Student: The target is an AP2 domain protein from Vibrio, or possibly one domain of it: MANRETKNAYAYFVSNTGYRFISEAKRGNTLKVTIPMPEGGYFYASVGYKRIGKRRGIRKAVNVRNKAGKKLWGKHWNRVRREFNLLSRLPRNLEPVFWTDNTGRRYYISSYCTYESIYDRKQEKHSLKASIDKHGRMGAYAIVKRALLEAYKDNLELMSYMNRNLGAMFL

The starting minibinder is: MDYKELGLSEEFVKSLSPKELETAKDLYEATPEGLDAFLELVEKDPRFAKLEQVVKAIKKARQ

A model of the two together, with the target as the first chain:
Amino acid sequence: MANRETKNAYAYFVSNTGYRFISEAKRGNTLKVTIPMPEGGYFYASVGYKRIGKRRGIRKAVNVRNKAGKKLWGKHWNRVRREFNLLSRLPRNLEPVFWTDNTGRRYYISSYCTYESIYDRKQEKHSLKASIDKHGRMGAYAIVKRALLEAYKDNLELMSYMNRNLGAMFL
Amino acid sequence: MDYKELGLSEEFVKSLSPKELETAKDLYEATPEGLDAFLELVEKDPRFAKLEQVVKAIKKARQ
């Protein structure tokens, strides 16, 4: 049976069935559905196929995956399912970090990564730094925060759905 | 910080929370780059409407 979801993807980004979030147990006759949850951790389900055959087992597992995925991720489910590196590329938060160098100069700092495609494993890291002594505390914070929000602008709604700290400007 | 020189009324200044006042004092010392970045973050966010007004007043006073 053709694994249509894996036709153009790197093998290490897909399960051994070729269907995202669906793997086959080593002992056979069982498919495992494992879906990351927005809040962390995983949803688990099993689909046995000894009696109905592997082809029908996979079809049933896809239905289970899609039902659970839609319940967990809502409108974000299709992106989460189709963009293999999406979740692994999202930071835990978009909050600039206060940092003092060894000479006592104060900064807000952060970093972000960029990728050329949803399949790339390699990344280009971009450092962000703004002097508090030059811009003031809120100015330096805003400079770094603005850059972070722009870098992740296409994912801000998804990250908010995942309850990640995006725009907590607690002054 | 001299709020009268910024063109801010006494009534407006009294309406600022202690946290908003602290933030306004910090923004008064910010560079143009810092002020512009702050405005971009808070535009269209009603939680920061008063601070947006403060920053606009600071920028106008510096012209």

Tutor: The structures and binding effects here are computed, so treat them as plausible estimates, not measurements.

Student: What happens to the binder with aspartate in place of Glu33, alanine in place of Gly34, glutamine in place of Glu40 and histidine in place of Phe48?

Tutor: Predicted affinity falls sharply, and the candidate has no reliable pose. Originally, helix 4's Glu33 touches the target's His135 and Ile143, Gly34 grazes that patch, and Glu40 forms a salt bridge with the target's Arg146. Phe48, in a loop, meets the target's Met169 and Leu171. Lost charge, crowding or weaker hydrophobic packing could each contribute. The starting design remains our template.

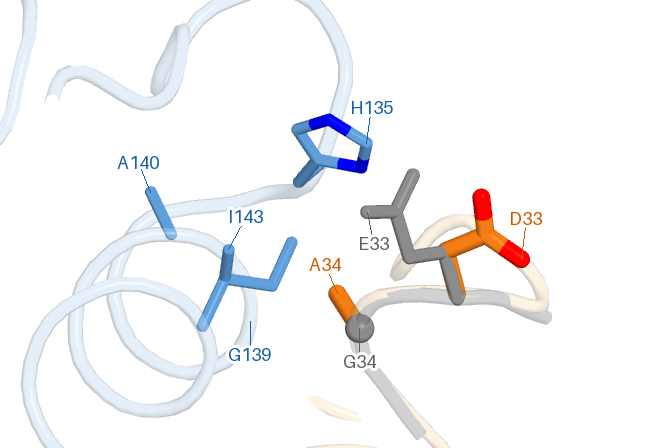
Aspartate 33 and alanine 34, overlaid on the earlier pose near His135 and Ile143, with old side chains gray, new ones orange and target residues blue. The close-ups each come from a single predicted structure, whose polar contacts are dashed; the discussion ignores those that don't recur across predictions.

Student: What about serine in place of Ala30 and proline in place of Thr31?

Tutor: That is a predicted gain, and this candidate becomes the template. In this loop, Pro31 keeps threonine's packing against the target's His135 but gives up the hydrogen bond to it and the contact with Lys134. Ser30 only brushes the target. Proline may stiffen the loop, though the mutations' effects cannot be separated.

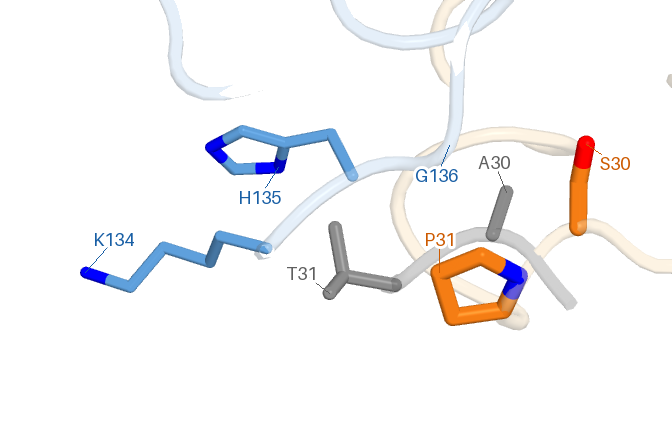
Proline 31 and serine 30 beside the target's Lys134, His135 and Gly136.

Student: And tyrosine in place of Phe38?

Tutor: Computed binding is essentially unchanged, so phenylalanine stays. Either ring reaches from helix 4 to the target's Met138 and Ala142, although tyrosine loses Phe170. The added hydroxyl seems tolerated without offering anything.

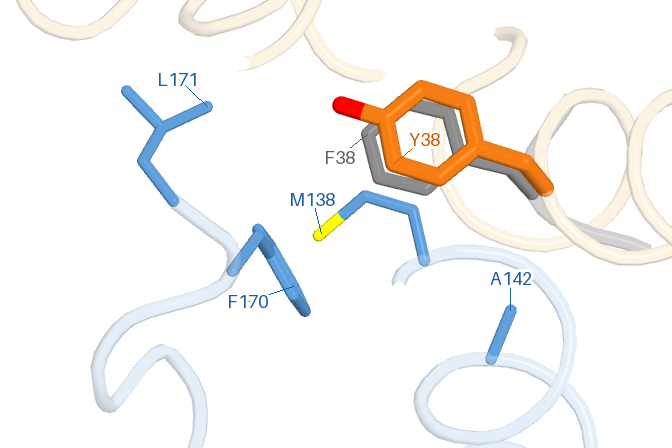
Tyrosine 38 with the target's Met138, Ala142 and Phe170.

Student: How does phenylalanine in place of Glu40 fare?

Tutor: It is predicted to impair binding severely. The ring still lies against the target's Arg146 but cannot form glutamate's salt bridge, suggesting that negative charge matters here.

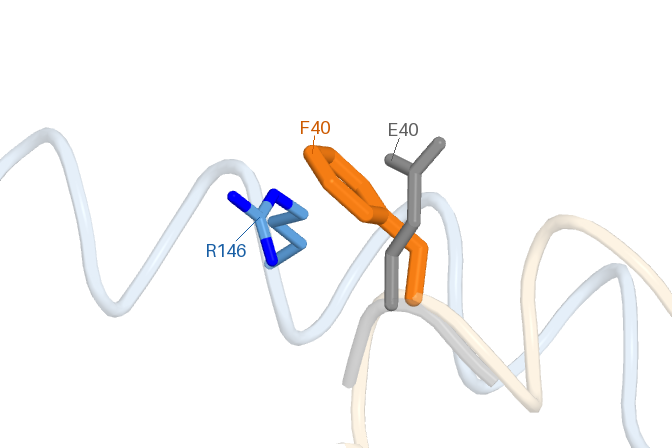
Phenylalanine 40 beside the target's Arg146.

Student: Suppose we put methionine in place of both Asp26 and Phe38?

Tutor: Computed binding goes down a long way. On helix 3, position 26 keeps the target's Met138 but loses Arg137, a natural partner for an acid. Position 38 lets go of Met138 while retaining Ala142 and Phe170. Either loss could be responsible.

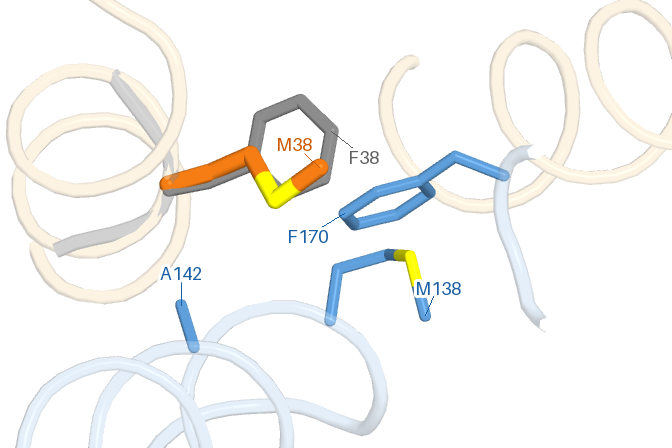
Methionine 38 with the target's Met138, Ala142 and Phe170.

Student: What does serine in place of Glu33 do?

Tutor: Predicted affinity increases, and serine enters the template. Glutamate hardly reaches the target's His135, whereas the short serine hydrogen-bonds to it, which plausibly explains the gain. The binder's Lys19 also picks up the target's Met169.

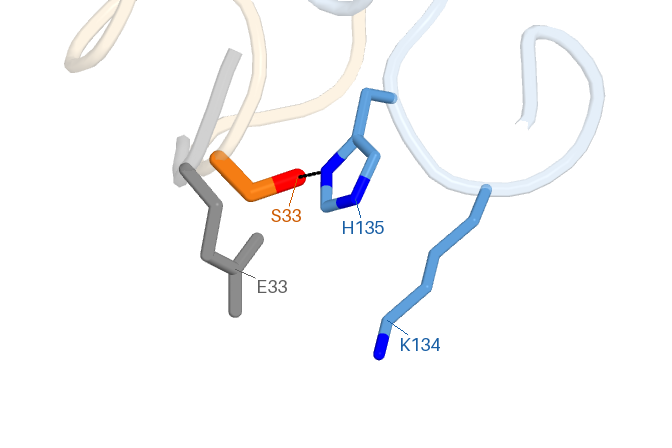
Serine 33 near the target's Lys134 and His135.

Student: What about valine in place of Thr23, with glutamate in place of Ser33, Gln53 and Lys56?

Tutor: The combination is predicted to improve binding and becomes the template, although restoring Glu33 sacrifices that hydrogen bond. On helix 3, threonine touches the target's Met138, while valine also reaches Met169, as suits a nonpolar side chain. Elsewhere, the binder's Lys44 gains a salt bridge with the target's Glu150. Glu53 and Glu56, on helix 5, make no lasting contact but may complement the positively charged target from a distance. No mutation can take sole credit.

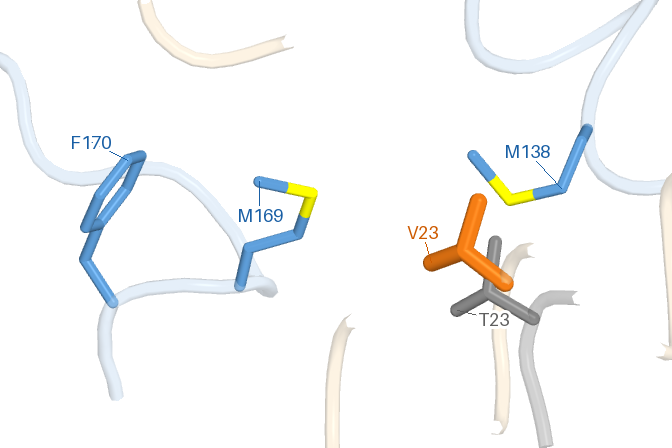
Valine 23 with the target's Met138, Met169 and Phe170.

Student: And leucine in place of Glu33, alanine in place of Leu41, histidine in place of Arg47 and aspartate in place of Phe48?

Tutor: The predicted loss is large, with no dependable pose. In the template, helix 4's Leu41 nestles against the target's Tyr141, Ala142, Lys145 and Arg146. In the following loop, Arg47 hydrogen-bonds to the target's Asn165, and Phe48 covers its Tyr141 and Met169. Shrinking the leucine and replacing the ring with a charge probably strip away hydrophobic packing.

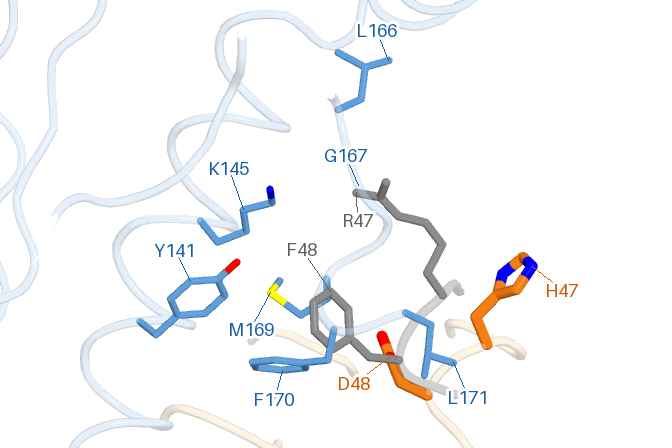
Histidine 47 and aspartate 48 with the target's Tyr141, Lys145 and Met169.

Student: How about asparagine in place of Asp26, arginine in place of Pro31, tyrosine in place of Leu41 and glutamine in place of Lys44?

Tutor: Predicted affinity is far lower, and the placement is uncertain. The template's Asp26 now forms a salt bridge with the target's Arg137, as helix 4's Lys44 does with Glu150. Neutral amides can keep neither, and Arg31 brings positive charge toward an already basic patch. The blame cannot be divided.

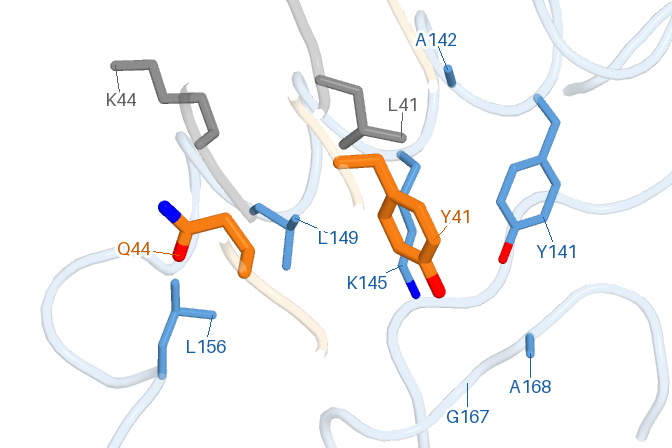
Tyrosine 41 and glutamine 44 with the target's Tyr141, Lys145 and Leu149.

Student: What follows from threonine in place of Val23, isoleucine in place of Ala24, lysine in place of Glu33 and alanine in place of Gly34?

Tutor: Computed binding drops steeply, leaving no trustworthy pose. Threonine would undo valine's nonpolar contact with the target's methionines, while helix 3's Ala24 has no steady contact to lose. Both candidates carrying Ala34 fare badly, so a methyl may crowd the target's Gly139, but it is never tested alone.

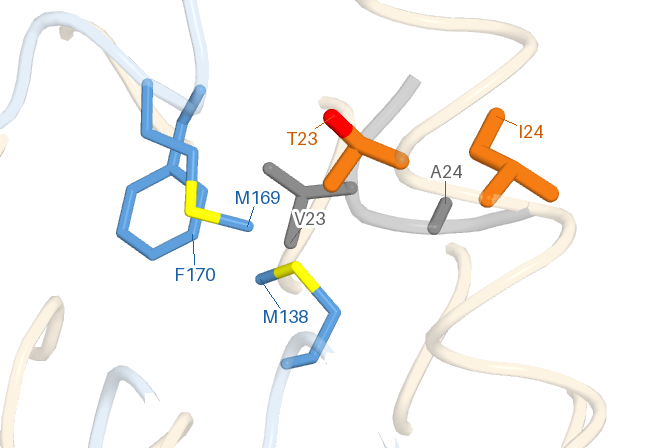
Threonine 23 and isoleucine 24 with the target's Met138, Met169 and Phe170.

Student: What about just arginine in place of Leu41?

Tutor: Predicted affinity decreases greatly, and no convincing pose emerges. Leucine lies against the target's Tyr141, Ala142, Lys145 and Arg146, so arginine would presumably bury a positive charge beside others.

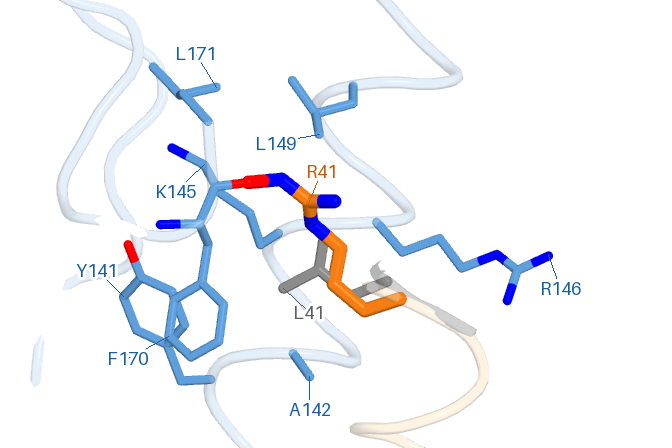
Arginine 41 with the target's Tyr141, Ala142, Lys145 and Arg146.

Student: And glutamine in place of Asp26, with asparagine in place of Leu41?

Tutor: This brings a heavy predicted loss, with no settled pose. Glutamine lacks the charge to pair with the target's Arg137, and polar asparagine seems ill suited to leucine's hydrophobic seat. Either could be enough.

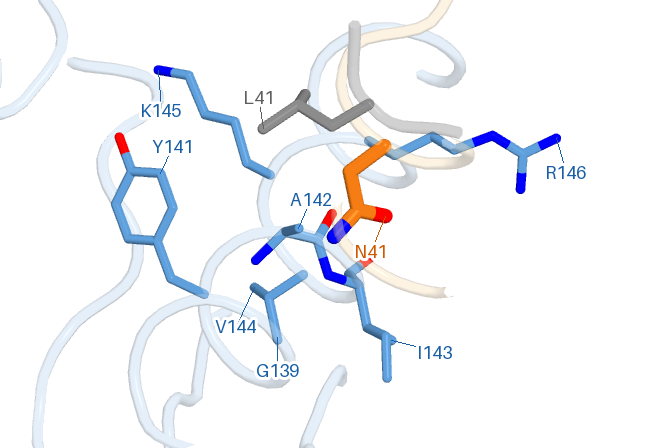
Asparagine 41, overlaid on the earlier pose near the target's Tyr141, Ala142 and Arg146.

Student: How does tyrosine in place of Asp26 compare?

Tutor: Predicted affinity is lower. Tyrosine still touches the target's Arg137 and Met138, but loses the salt bridge to the former and the hydrogen bond to the latter's backbone. Packing apparently cannot replace those polar links.

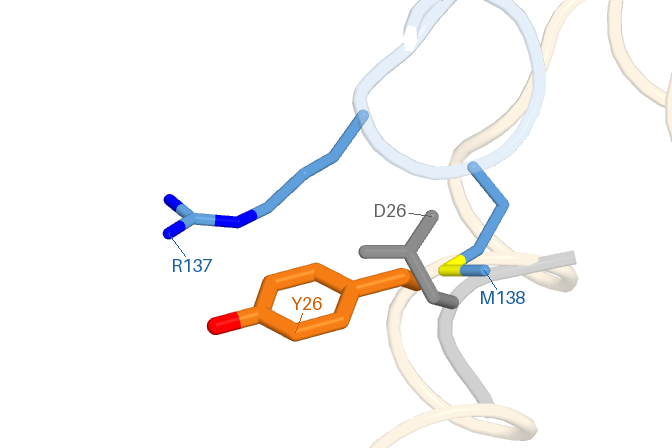
Tyrosine 26 beside the target's Arg137 and Met138.

Student: What if we put tyrosine in place of both Glu33 and Leu41?

Tutor: Computed binding goes down markedly. Tyr33 leans on the target's His135 and Tyr41 keeps leucine's partners, yet the binder's Lys44 loses both Arg146 and its salt bridge with Glu150 on the target. The added bulk may displace it, though either ring could be the cause.

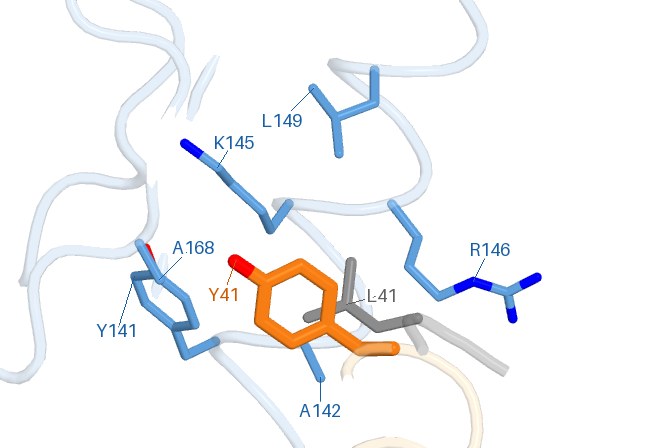
Tyrosine 41 with the target's Tyr141, Ala142, Lys145 and Arg146.

Student: And isoleucine in place of Pro31?

Tutor: That is predicted to impair binding greatly, and the pose becomes unreliable. Proline rests on the target's His135. Isoleucine is also nonpolar, so proline's compact shape or its hold on the backbone may be what counts.

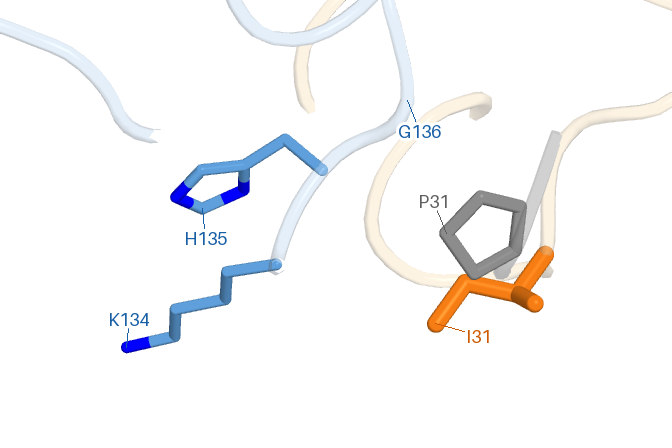
Isoleucine 31, overlaid on the earlier pose near the target's Lys134, His135 and Gly136.

Student: What about glycine in place of Val23, Leu27 and Pro31, with leucine in place of Phe48?

Tutor: Predicted affinity plunges, with no credible pose. The glycines remove side chains that meet the target's Met138, Met169 and His135, and may loosen helix 3 and its loop. Leucine's own effect on the packing against the target's Tyr141 and Met169 is unknown.

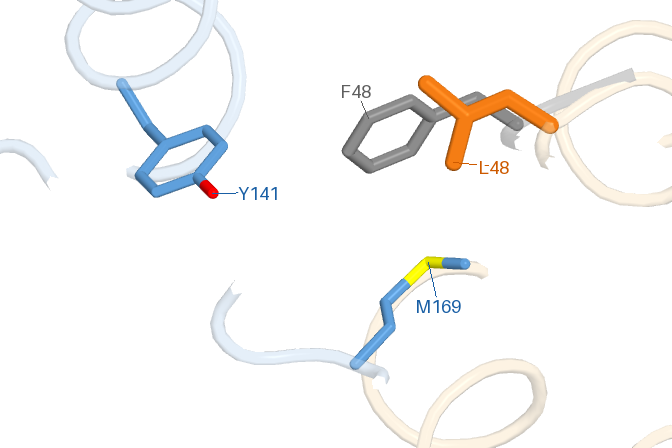
Leucine 48, overlaid on the earlier pose near the target's Tyr141 and Met169.

Student: And phenylalanine in place of Leu41?

Tutor: It gives a predicted loss, milder than arginine's. The ring keeps the target's Ala142, Lys145 and Arg146 but misses Tyr141, and the binder's Lys44 slips off Arg146. Shape seems to matter here as well as hydrophobicity.

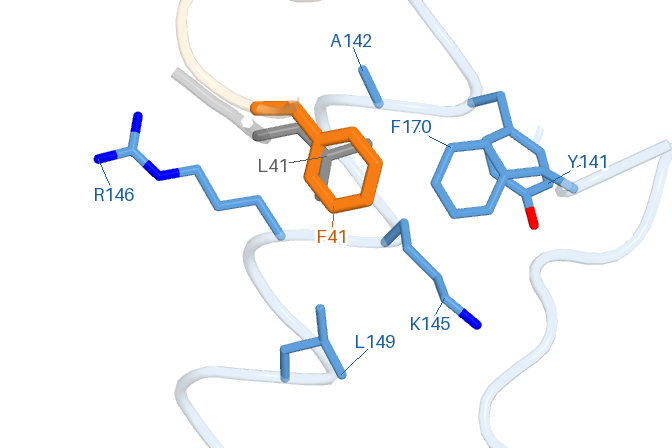
Phenylalanine 41 with the target's Tyr141, Ala142, Lys145 and Arg146.

Student: Which design comes out best overall?

Tutor: The template carrying Val23, Ser30, Pro31, Glu53 and Glu56, with a confidently modelled interface and far higher predicted affinity than the start: MDYKELGLSEEFVKSLSPKELEVAKDLYESPPEGLDAFLELVEKDPRFAKLEEVVEAIKKARQ

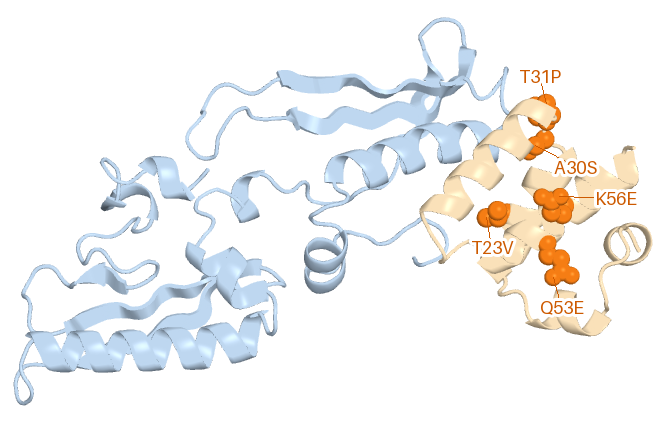
The final complex, with the target pale blue, the binder pale orange and side chains that differ from the start as orange spheres.

Student: So what does this target want from a binder?

Tutor: The predictions favor a hydrophobic center edged with matched charges. The binder's Val23, Leu27, Phe38 and Phe48 together cover the target's Met138, Tyr141, Ala142 and Met169, with tyrosine tolerated at 38. Position 41 does best as leucine, and 31 as proline against the target's His135.

Around these, they favor acids at 26 and 40, facing the target's Arg137 and Arg146. Lys44, paired with the target's Glu150, and Gly34 look worth keeping, though neither is tested alone. Position 33 accepts serine or glutamate. They argue against removing the acids at 26 and 40, putting charged, polar or aromatic side chains at 41, or swapping Pro31 for something bulkier.